# Substitutions in an antibody Fv against a bacterial transcriptional regulator

The starting design is an antibody Fv that sits across the strands, helices and connecting loops of its target, a bacterial transcriptional regulator.

Target: MSIRCEVTIRLDKCALFFKALSDETRRKIIELLKKQEMCVSEIVDNFSMAQPSITHHLSILKNAGLVDCKKVGKQVYYFVDCCCLEDCCKEIMKRFEVNL

Starting design: VH: QVQLVESGAEVKKPGSSVKVSCKASGGTLYKYYVSWVRQAPGRGLEWMGRFIIKYDTANYAQNFPGRVTITADKSTSTVYMELRSLTSDDTAVYYCARHRPFEPMNVWGQGTMVTVSS VL: AIRMTQSPSTLSASVGDRVTITCRASQTEELLVAWYQQKPGKAPKLLIYDNTNLQSGVPSRFSGSGSGTEFTLTISSLQPDDFATYYCQQYLVVPSWTFGQGTRLEIK

Predicted complex (target, then binder):
């Protein structure tokens, strides 16, 4: 189930969103998942860190509404779910009166 | 309600390429994936690859190494599949199908017959 | 690549029969499996998804079962409209979204 962003009243949600993206590892995870869905072990294989560290990053991304997951058997597969990104960007541009 | 309408049948010579289009009507492709599946006459279905419209990214089946390119035009809700270096073994009906992550192909185009002959 | 092997390749049956088509995966890890029906000159029609779930609008005589490496499509009481070719497909592991080779269901 995807986390839905209510951009018009949830600027604190946008703060979590940008905080999640400030970390280089989390940005790399997003770029991997934009290419295809991956289970946790597949994601871990792209990094030199332990699985608990990757799982922690994934939880931050999921709580921010940037990724979602599906359990299939013993594996948990992640994919990018970025409906909140567009809404947050639009809200920031509106609040700072940026016209692009 | 959503329909996928593919381009018309094509006759091609060996060594050439073909580009088939798949356009959505009555709905959007933006938040969806589009897969391409082919079927040679009297043969089974063969997945060729998919395109993730929102992120402009493709995944390709391994049995078409370097021969398939899938692209999209978001402004027209159209996905294209180009198959290069055609041989007679590429004679088939080419289907597009829309789906989401972890969902099967439930919405299909009508199919495009591509015939490769001298 | 994950292979999906269907059996039988051809099945002859009469109206009213119970028929079973089997699909075996080349890997032991869990997969998402769909079943499609295809009639000549038409695009495939989805019947079953996520191994066991009946697609909306599909008659309840169709059912799916299985896990692990073996998956089954069952038609509990064959109707005239059910004579077609059936395909299984795994749709979890990219780039190996593979179809079984198909089973042609013929009137006896």
């Amino acid at each position: 189930m995807s986390i839905r962003c209510e951009v018009t009243i949830r600027l604190d949600k946008c703060a979590l969103f940008f905080k999640a993206l400030s970390d280089e590892t989390r940005r790399k995870i997003i770029e991997l998942l934009k290419k295809q869905e991956m289970c946790v072990s597949e994601i871990v294989d792209n990094f030199s860190m332990a699985q608990p560290s990757i799982t922690h990053h994934l939880s931050i991304l999921k709580n921010a509404g940037l990724v979602d997951c599906k359990k299939v058997g013993k594996q948990v597969y992640y994919f990018v779910d970025c409906c909140c990104l567009e809404d947050c960007c639009k809200e920031i541009m509106k609040r700072f009166e940026v016209n692009l | 309600q959503v329909q996928l309408v593919e381009s018309g049948a094509e006759v091609k010579k060996p060594g050439s390429s073909v580009k088939v289009s798949c356009k959505a009507s009555g709905g959007t492709l933006y938040k969806y994936y589009v897969s391409w599946v082919r079927q040679a006459p009297g043969r089974g279905l063969e997945w060729m690859g998919r395109f993730i419209i929102k992120y402009d990214t493709a995944n390709y089946a391994q049995n078409f190494p370097g021969r398939v390119t899938i692209t999209a035009d978001k402004s027209t809700s159209t996905v294209y599949m180009e198959l290069r270096s055609l041989t007679s073994d590429d004679t088939a009906v080419y289907y597009c199908a829309r789906h989401r992550p972890f969902e099967p192909m439930n919405v299909w185009g009508q199919g495009t017959m591509v015939t490769v002959s001298s | 690549a994950i292979r999906m092997t269907q059996s039988p390749s051809t099945l002859s049956a009469s109206v009213g029969d119970r028929v079973t088509i089997t699909c075996r995966a080349s890997q032991t890890e869990e997969l998402l499996v769909a079943w499609y029906q295809q009639k000549p000159g038409k695009a495939p029609k989805l019947l079953i998804y996520d191994n066991t779930n009946l697609q909306s609008g599909v008659p309840s005589r169709f059912s799916g079962s299985g896990s692990g490496t073996e998956f089954t499509l069952t038609i509990s009481s064959l109707q005239p409209d059910d004579f077609a070719t059936y395909y299984c497909q795994q749709y979890l592991v990219v780039p190996s979204w593979t179809f079984g080779q198909g089973t042609r269901l013929e009137i006896k």

Numbering is sequential along each chain. Heavy-chain Pro101 and Phe102 cover target Glu37 and Phe79, with the phenylalanine also reaching target Lys70 and Tyr77. Heavy-chain Arg50 forms a salt bridge with target Glu37, and heavy-chain Tyr55 rests against target Lys34, Val80 and Cys82. The light chain gathers around target Val72.

All structures and binding changes here are computed predictions, not measurements.

## Light-chain L92Y

With L92Y in CDR-L3, the Fv is predicted to bind more weakly. Tyrosine keeps leucine's contacts with target Val72 and Tyr77 and adds a hydrogen bond to the latter, but light-chain Glu30 loses target Val72. The ring may fit this strand surface less comfortably than leucine.

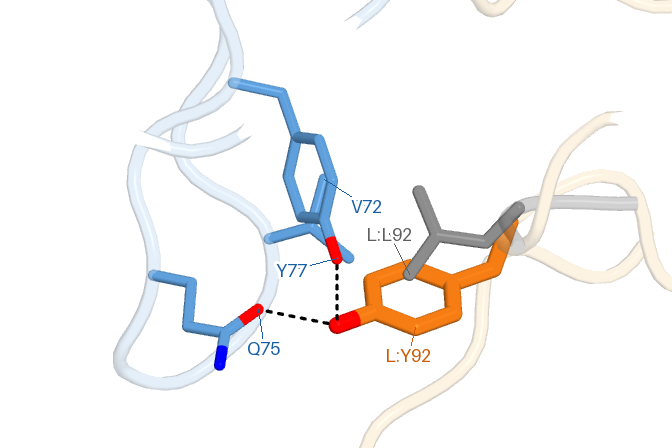
Light-chain L92Y beside target Val72, Gln75 and Tyr77, with the old side chain gray, the new one orange and the target's residues blue. These views use one predicted model apiece and draw its polar contacts as dashes; only those that persist from model to model count as bonds in the text.

## Heavy-chain Y30N

Y30N in CDR-H1 leaves predicted binding about the same. Tyrosine hydrogen-bonds to Glu86 on a target helix, whereas the shorter asparagine makes no lasting contact. That bond appears dispensable, and the starting design remains the reference.

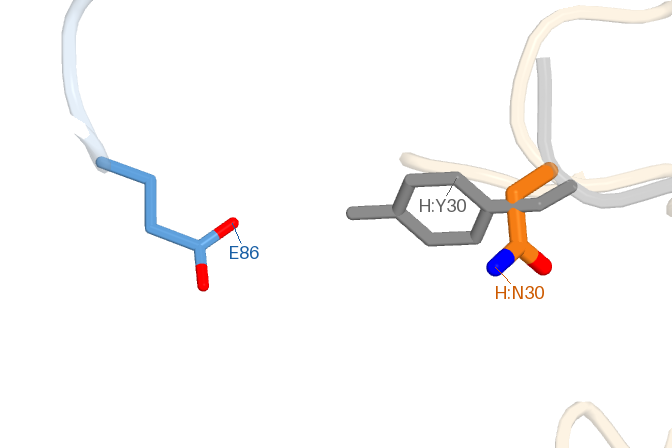
Heavy-chain Y30N with target Glu86.

## Light-chain E30P

E30P in CDR-L1 is expected to make little difference and is not kept. Proline lies against target Val72 and Gly73 as glutamate does, suggesting that this contact needs no negative charge.

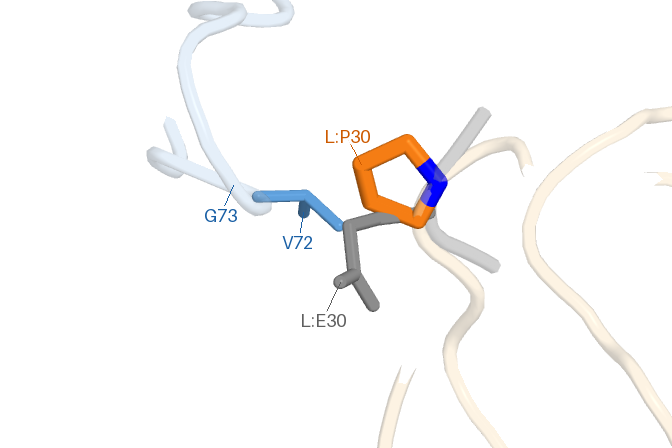
Light-chain E30P with target Val72 and Gly73.

## Light-chain E30F and L92W

Together, E30F and L92W are expected to hurt binding badly. Phenylalanine gives up glutamate's contacts with target Val72 and Gly73, while tryptophan retains leucine's with target Val72 and Tyr77. Two large rings may crowd this patch, though their effects cannot be separated.

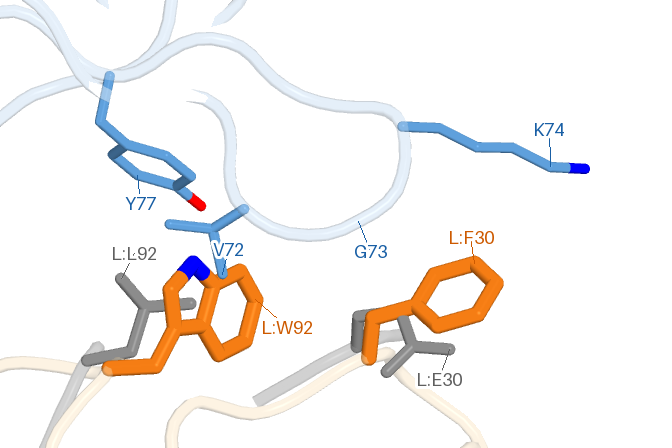
Light-chain L92W and E30F with target Val72, Gly73, Lys74 and Tyr77.

## Heavy-chain N59L and light-chain L92I

The variant combining N59L and L92I is predicted to bind more weakly. In CDR-H2, leucine cannot reproduce asparagine's hydrogen bond to the backbone of target Lys35 and only grazes target Gln36. Heavy-chain Thr57 also loses target Lys35. Isoleucine keeps the light-chain contacts with target Val72 and Tyr77. Either the lost amide or the altered branching could be responsible.

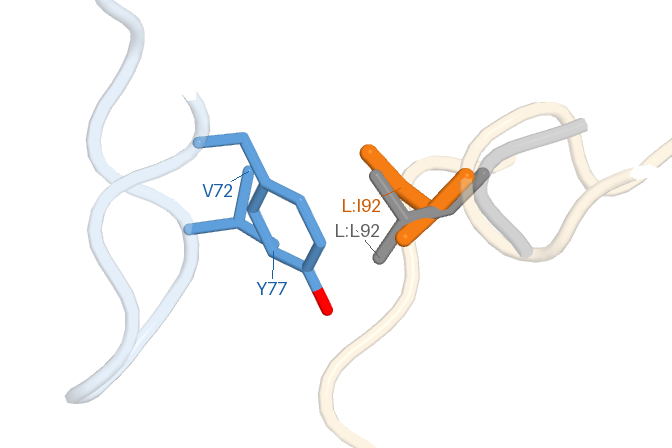
Light-chain L92I with target Val72 and Tyr77.

## Light-chain D50Y

D50Y in CDR-L2 is expected to hurt. Aspartate only brushes target Lys70, and tyrosine makes fuller contact, but light-chain Leu32 loses that lysine and heavy-chain Pro101 loses target Glu37. The ring may disturb its neighbours, and it removes a negative charge near a positive one.

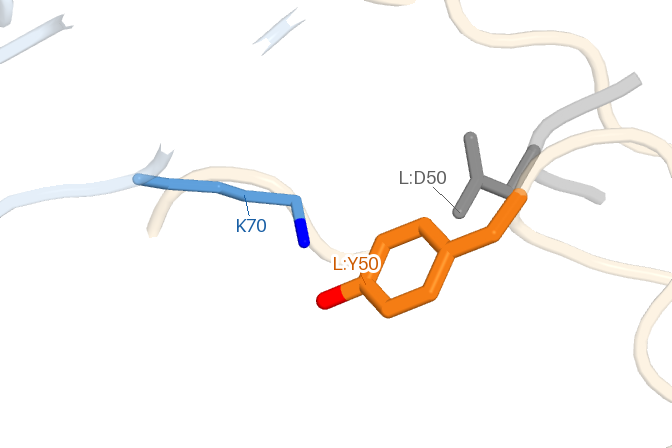
Light-chain D50Y with target Lys70.

## Light-chain L32Y

With L32Y in CDR-L1, the Fv is predicted to bind much more weakly. Tyrosine preserves leucine's contacts with target Lys70 and Val72 and adds a hydrogen bond to the backbone of target Lys71, while salt bridges appear elsewhere. These gains do not explain the result; excess bulk is one possibility.

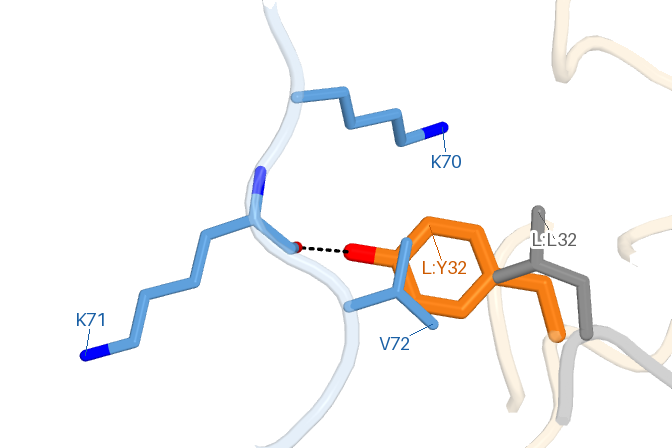
Light-chain L32Y with target Lys70, Lys71 and Val72.

## Heavy-chain P101G

Weaker binding is predicted for P101G in CDR-H3. Proline sits against target Glu37 and Phe79, while glycine leaves the aromatic ring and scarcely reaches the glutamate. Lost nonpolar contact and a more flexible loop probably outweigh the new polar contacts that other residues make with target Lys70.

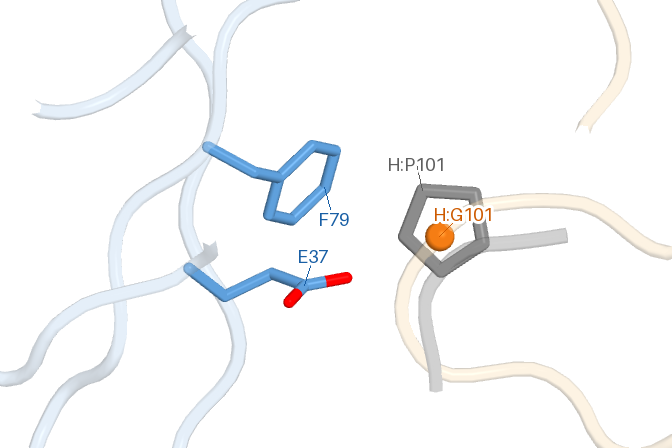
Heavy-chain P101G with target Glu37 and Phe79.

## Heavy-chain N59Y

N59Y is expected to hurt considerably. Tyrosine trades the hydrogen bond to the backbone of target Lys35 for contact with target Gln36. Taken with the leucine variant, this suggests that the end of this target helix suits an amide better than a largely nonpolar side chain.

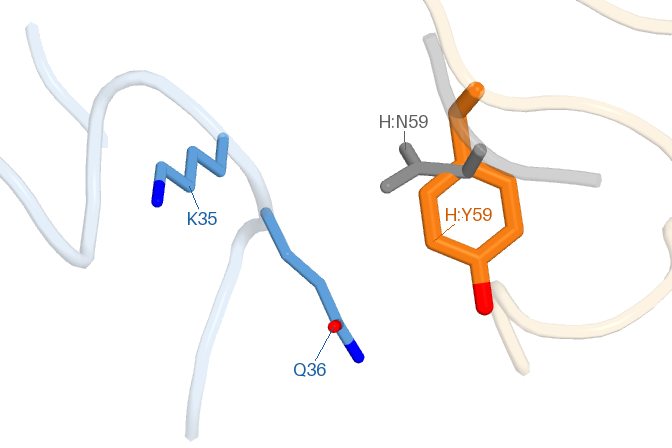
Heavy-chain N59Y with target Lys35 and Gln36.

## Heavy-chain K54A and F102M

The variant with K54A and F102M is predicted to bind more tightly and becomes the reference. In CDR-H2, lysine only skims target Cys82 and Cys83, whereas alanine settles against Cys82. In CDR-H3, methionine retains phenylalanine's contacts with target Glu37, Lys70, Tyr77 and Phe79, and its backbone hydrogen-bonds to that lysine.

Salt bridges form from heavy-chain Arg100 to target Asp81 and from light-chain Asp50 to target Lys70, while heavy-chain Thr57 and Pro101 lose target Lys35 and Glu37, respectively. A smaller residue and a more flexible one may let the loops seat better, but neither can take the credit alone. Both bridges also appear with light-chain L32Y, so they are no guarantee of improvement.

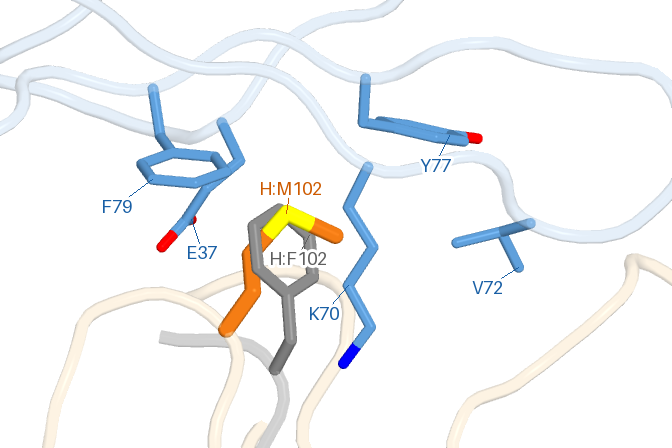
Heavy-chain F102M with target Glu37, Lys70, Val72, Tyr77 and Phe79.

## Heavy-chain Y32E and light-chain V94M

Adding Y32E and V94M leaves predicted binding essentially unchanged, and neither is carried forward. Heavy-chain position 32, in CDR-H1, has no stable target contact either way. In CDR-L3, methionine meets target Gln36 as valine does. Both positions seem tolerant.

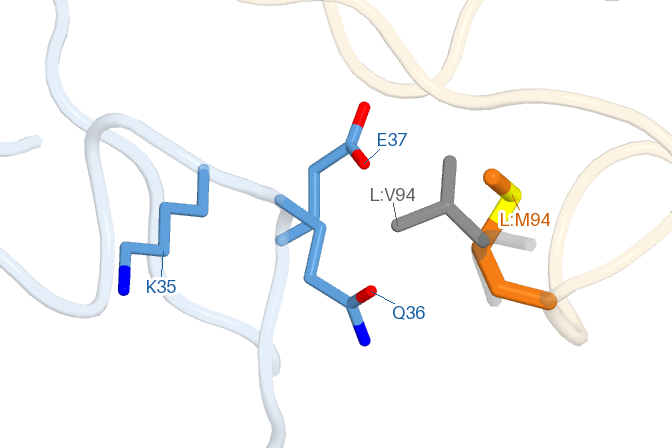
Light-chain V94M with target Lys35, Gln36 and Glu37.

## Heavy-chain N59Q

N59Q is expected neither to help nor to hurt, so the reference stands. In this reference, asparagine only grazes target Lys35. Glutamine lies against it and hydrogen-bonds to the backbone of target Lys34. This fits a preference for an amide here, with no evident benefit from extra reach.

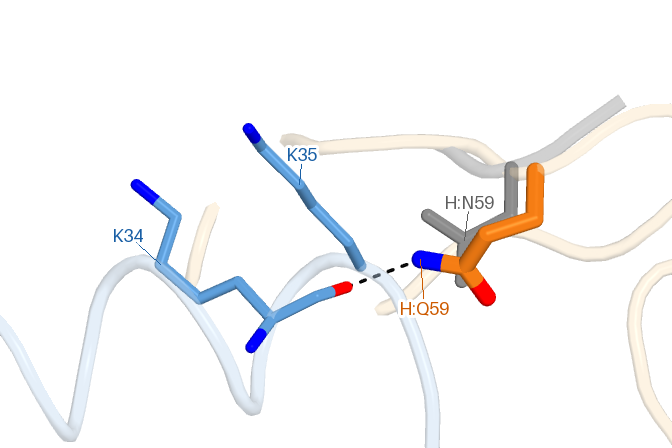
Heavy-chain N59Q with target Lys34 and Lys35.

## Heavy-chain I52A and P101M

With I52A and P101M, the Fv is predicted to bind about as tightly as the reference, which is retained. Alanine drops isoleucine's faint CDR-H2 contact with target Lys34, while methionine keeps target Phe79 and adds Glu37. Heavy-chain Thr57 gains a hydrogen bond to the backbone of target Lys34, but the bridge to target Asp81 disappears. The gains and losses may cancel.

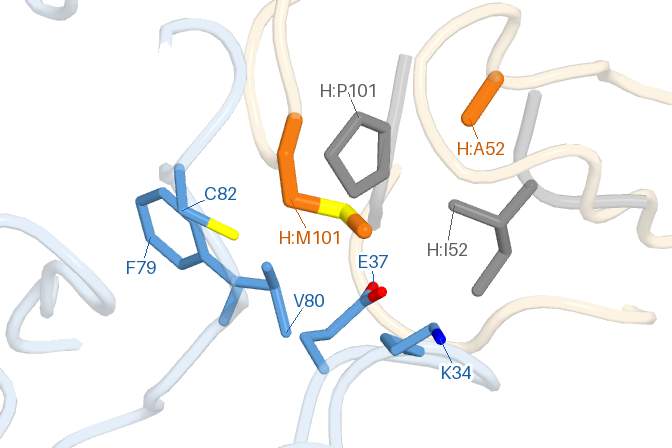
Heavy-chain P101M and I52A with target Lys34, Glu37, Phe79, Val80 and Cys82.

## Heavy-chain Y55Q and P101L

Much weaker binding is predicted for Y55Q with P101L. In CDR-H2, glutamine abandons tyrosine's contacts with target Lys34 and Val80 for target Cys82. Leucine keeps proline's contact with target Phe79, and the bridge to target Asp81 is lost. Because the previous variant tolerates losing that bridge, the missing ring between helix and strand is a likelier cause, though leucine may contribute.

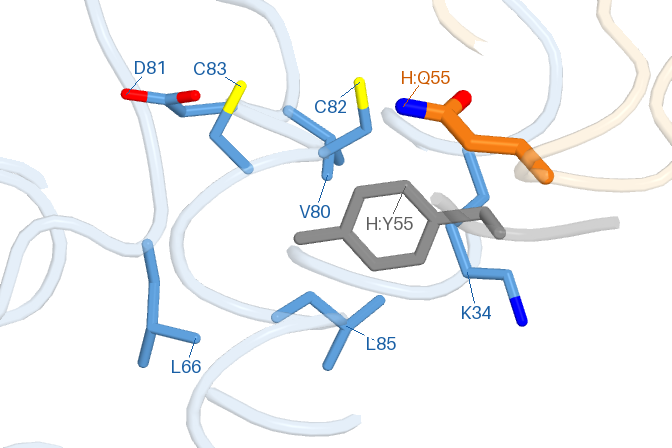
Heavy-chain Y55Q with target Lys34, Leu66, Val80, Asp81, Cys82, Cys83 and Leu85.

## Light-chain N53K

N53K in CDR-L2 is expected to help and is carried forward. Neither asparagine nor lysine makes a lasting target contact. Across the interface, heavy-chain Ile52 and Asn59 now rest against target Lys34 and Lys35, respectively. The effect may be indirect, since local contacts do not explain it.

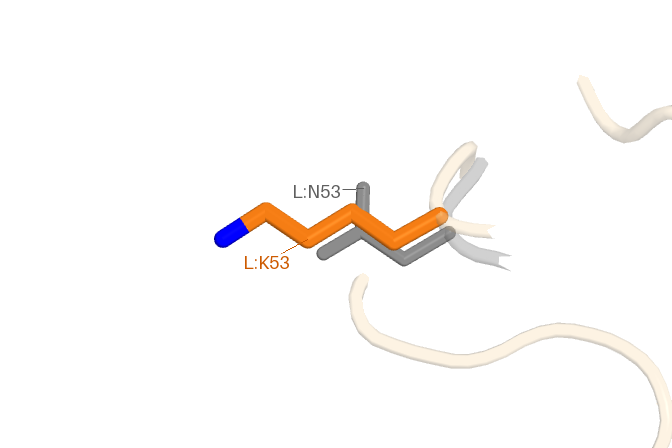
Light-chain N53K, with no target residue close enough to be drawn.

## Heavy-chain K54A and F102M with light-chain N53K

The best design overall carries these three substitutions. It is predicted to bind much more tightly than the start, and its interface is modelled with confidence.

Final design: VH: QVQLVESGAEVKKPGSSVKVSCKASGGTLYKYYVSWVRQAPGRGLEWMGRFIIAYDTANYAQNFPGRVTITADKSTSTVYMELRSLTSDDTAVYYCARHRPMEPMNVWGQGTMVTVSS VL: AIRMTQSPSTLSASVGDRVTITCRASQTEELLVAWYQQKPGKAPKLLIYDNTKLQSGVPSRFSGSGSGTEFTLTISSLQPDDFATYYCQQYLVVPSWTFGQGTRLEIK

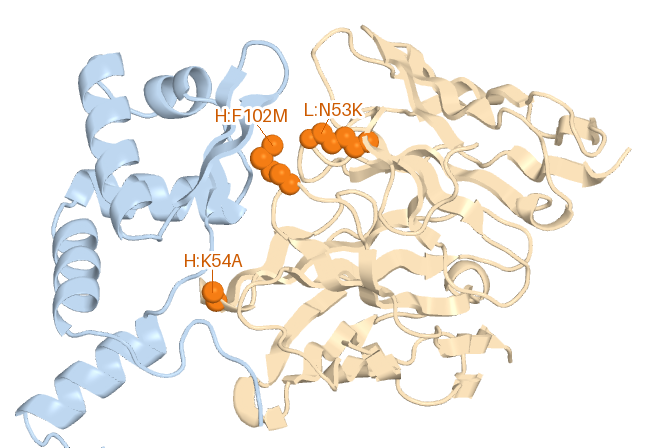
The final complex, with the target pale blue, the binder pale orange, and the side chains from heavy-chain K54A and F102M and light-chain N53K as orange spheres.

The predictions favor nonpolar cover over the target's strands: heavy-chain Met102 across target Tyr77 and Phe79, proline or perhaps methionine at heavy-chain 101, and light-chain Leu32 and Leu92 around target Val72. They also favor keeping the ring of heavy-chain Tyr55 between target Lys34 and Val80. A small residue at heavy-chain 54 suits the target's cysteine-bearing loop, at least alongside heavy-chain Met102.

Around this core, the favored design pairs heavy-chain Arg50 with target Glu37, heavy-chain Arg100 with target Asp81, and light-chain Asp50 with target Lys70. It has an amide at heavy-chain 59 for the target's helix backbone, and lysine at light-chain 53 outside the contact surface.

The predictions argue against glycine at heavy-chain 101 and against large aromatics at heavy-chain 59 or light-chain 32, 50 and 92, even where the ring brings an extra hydrogen bond.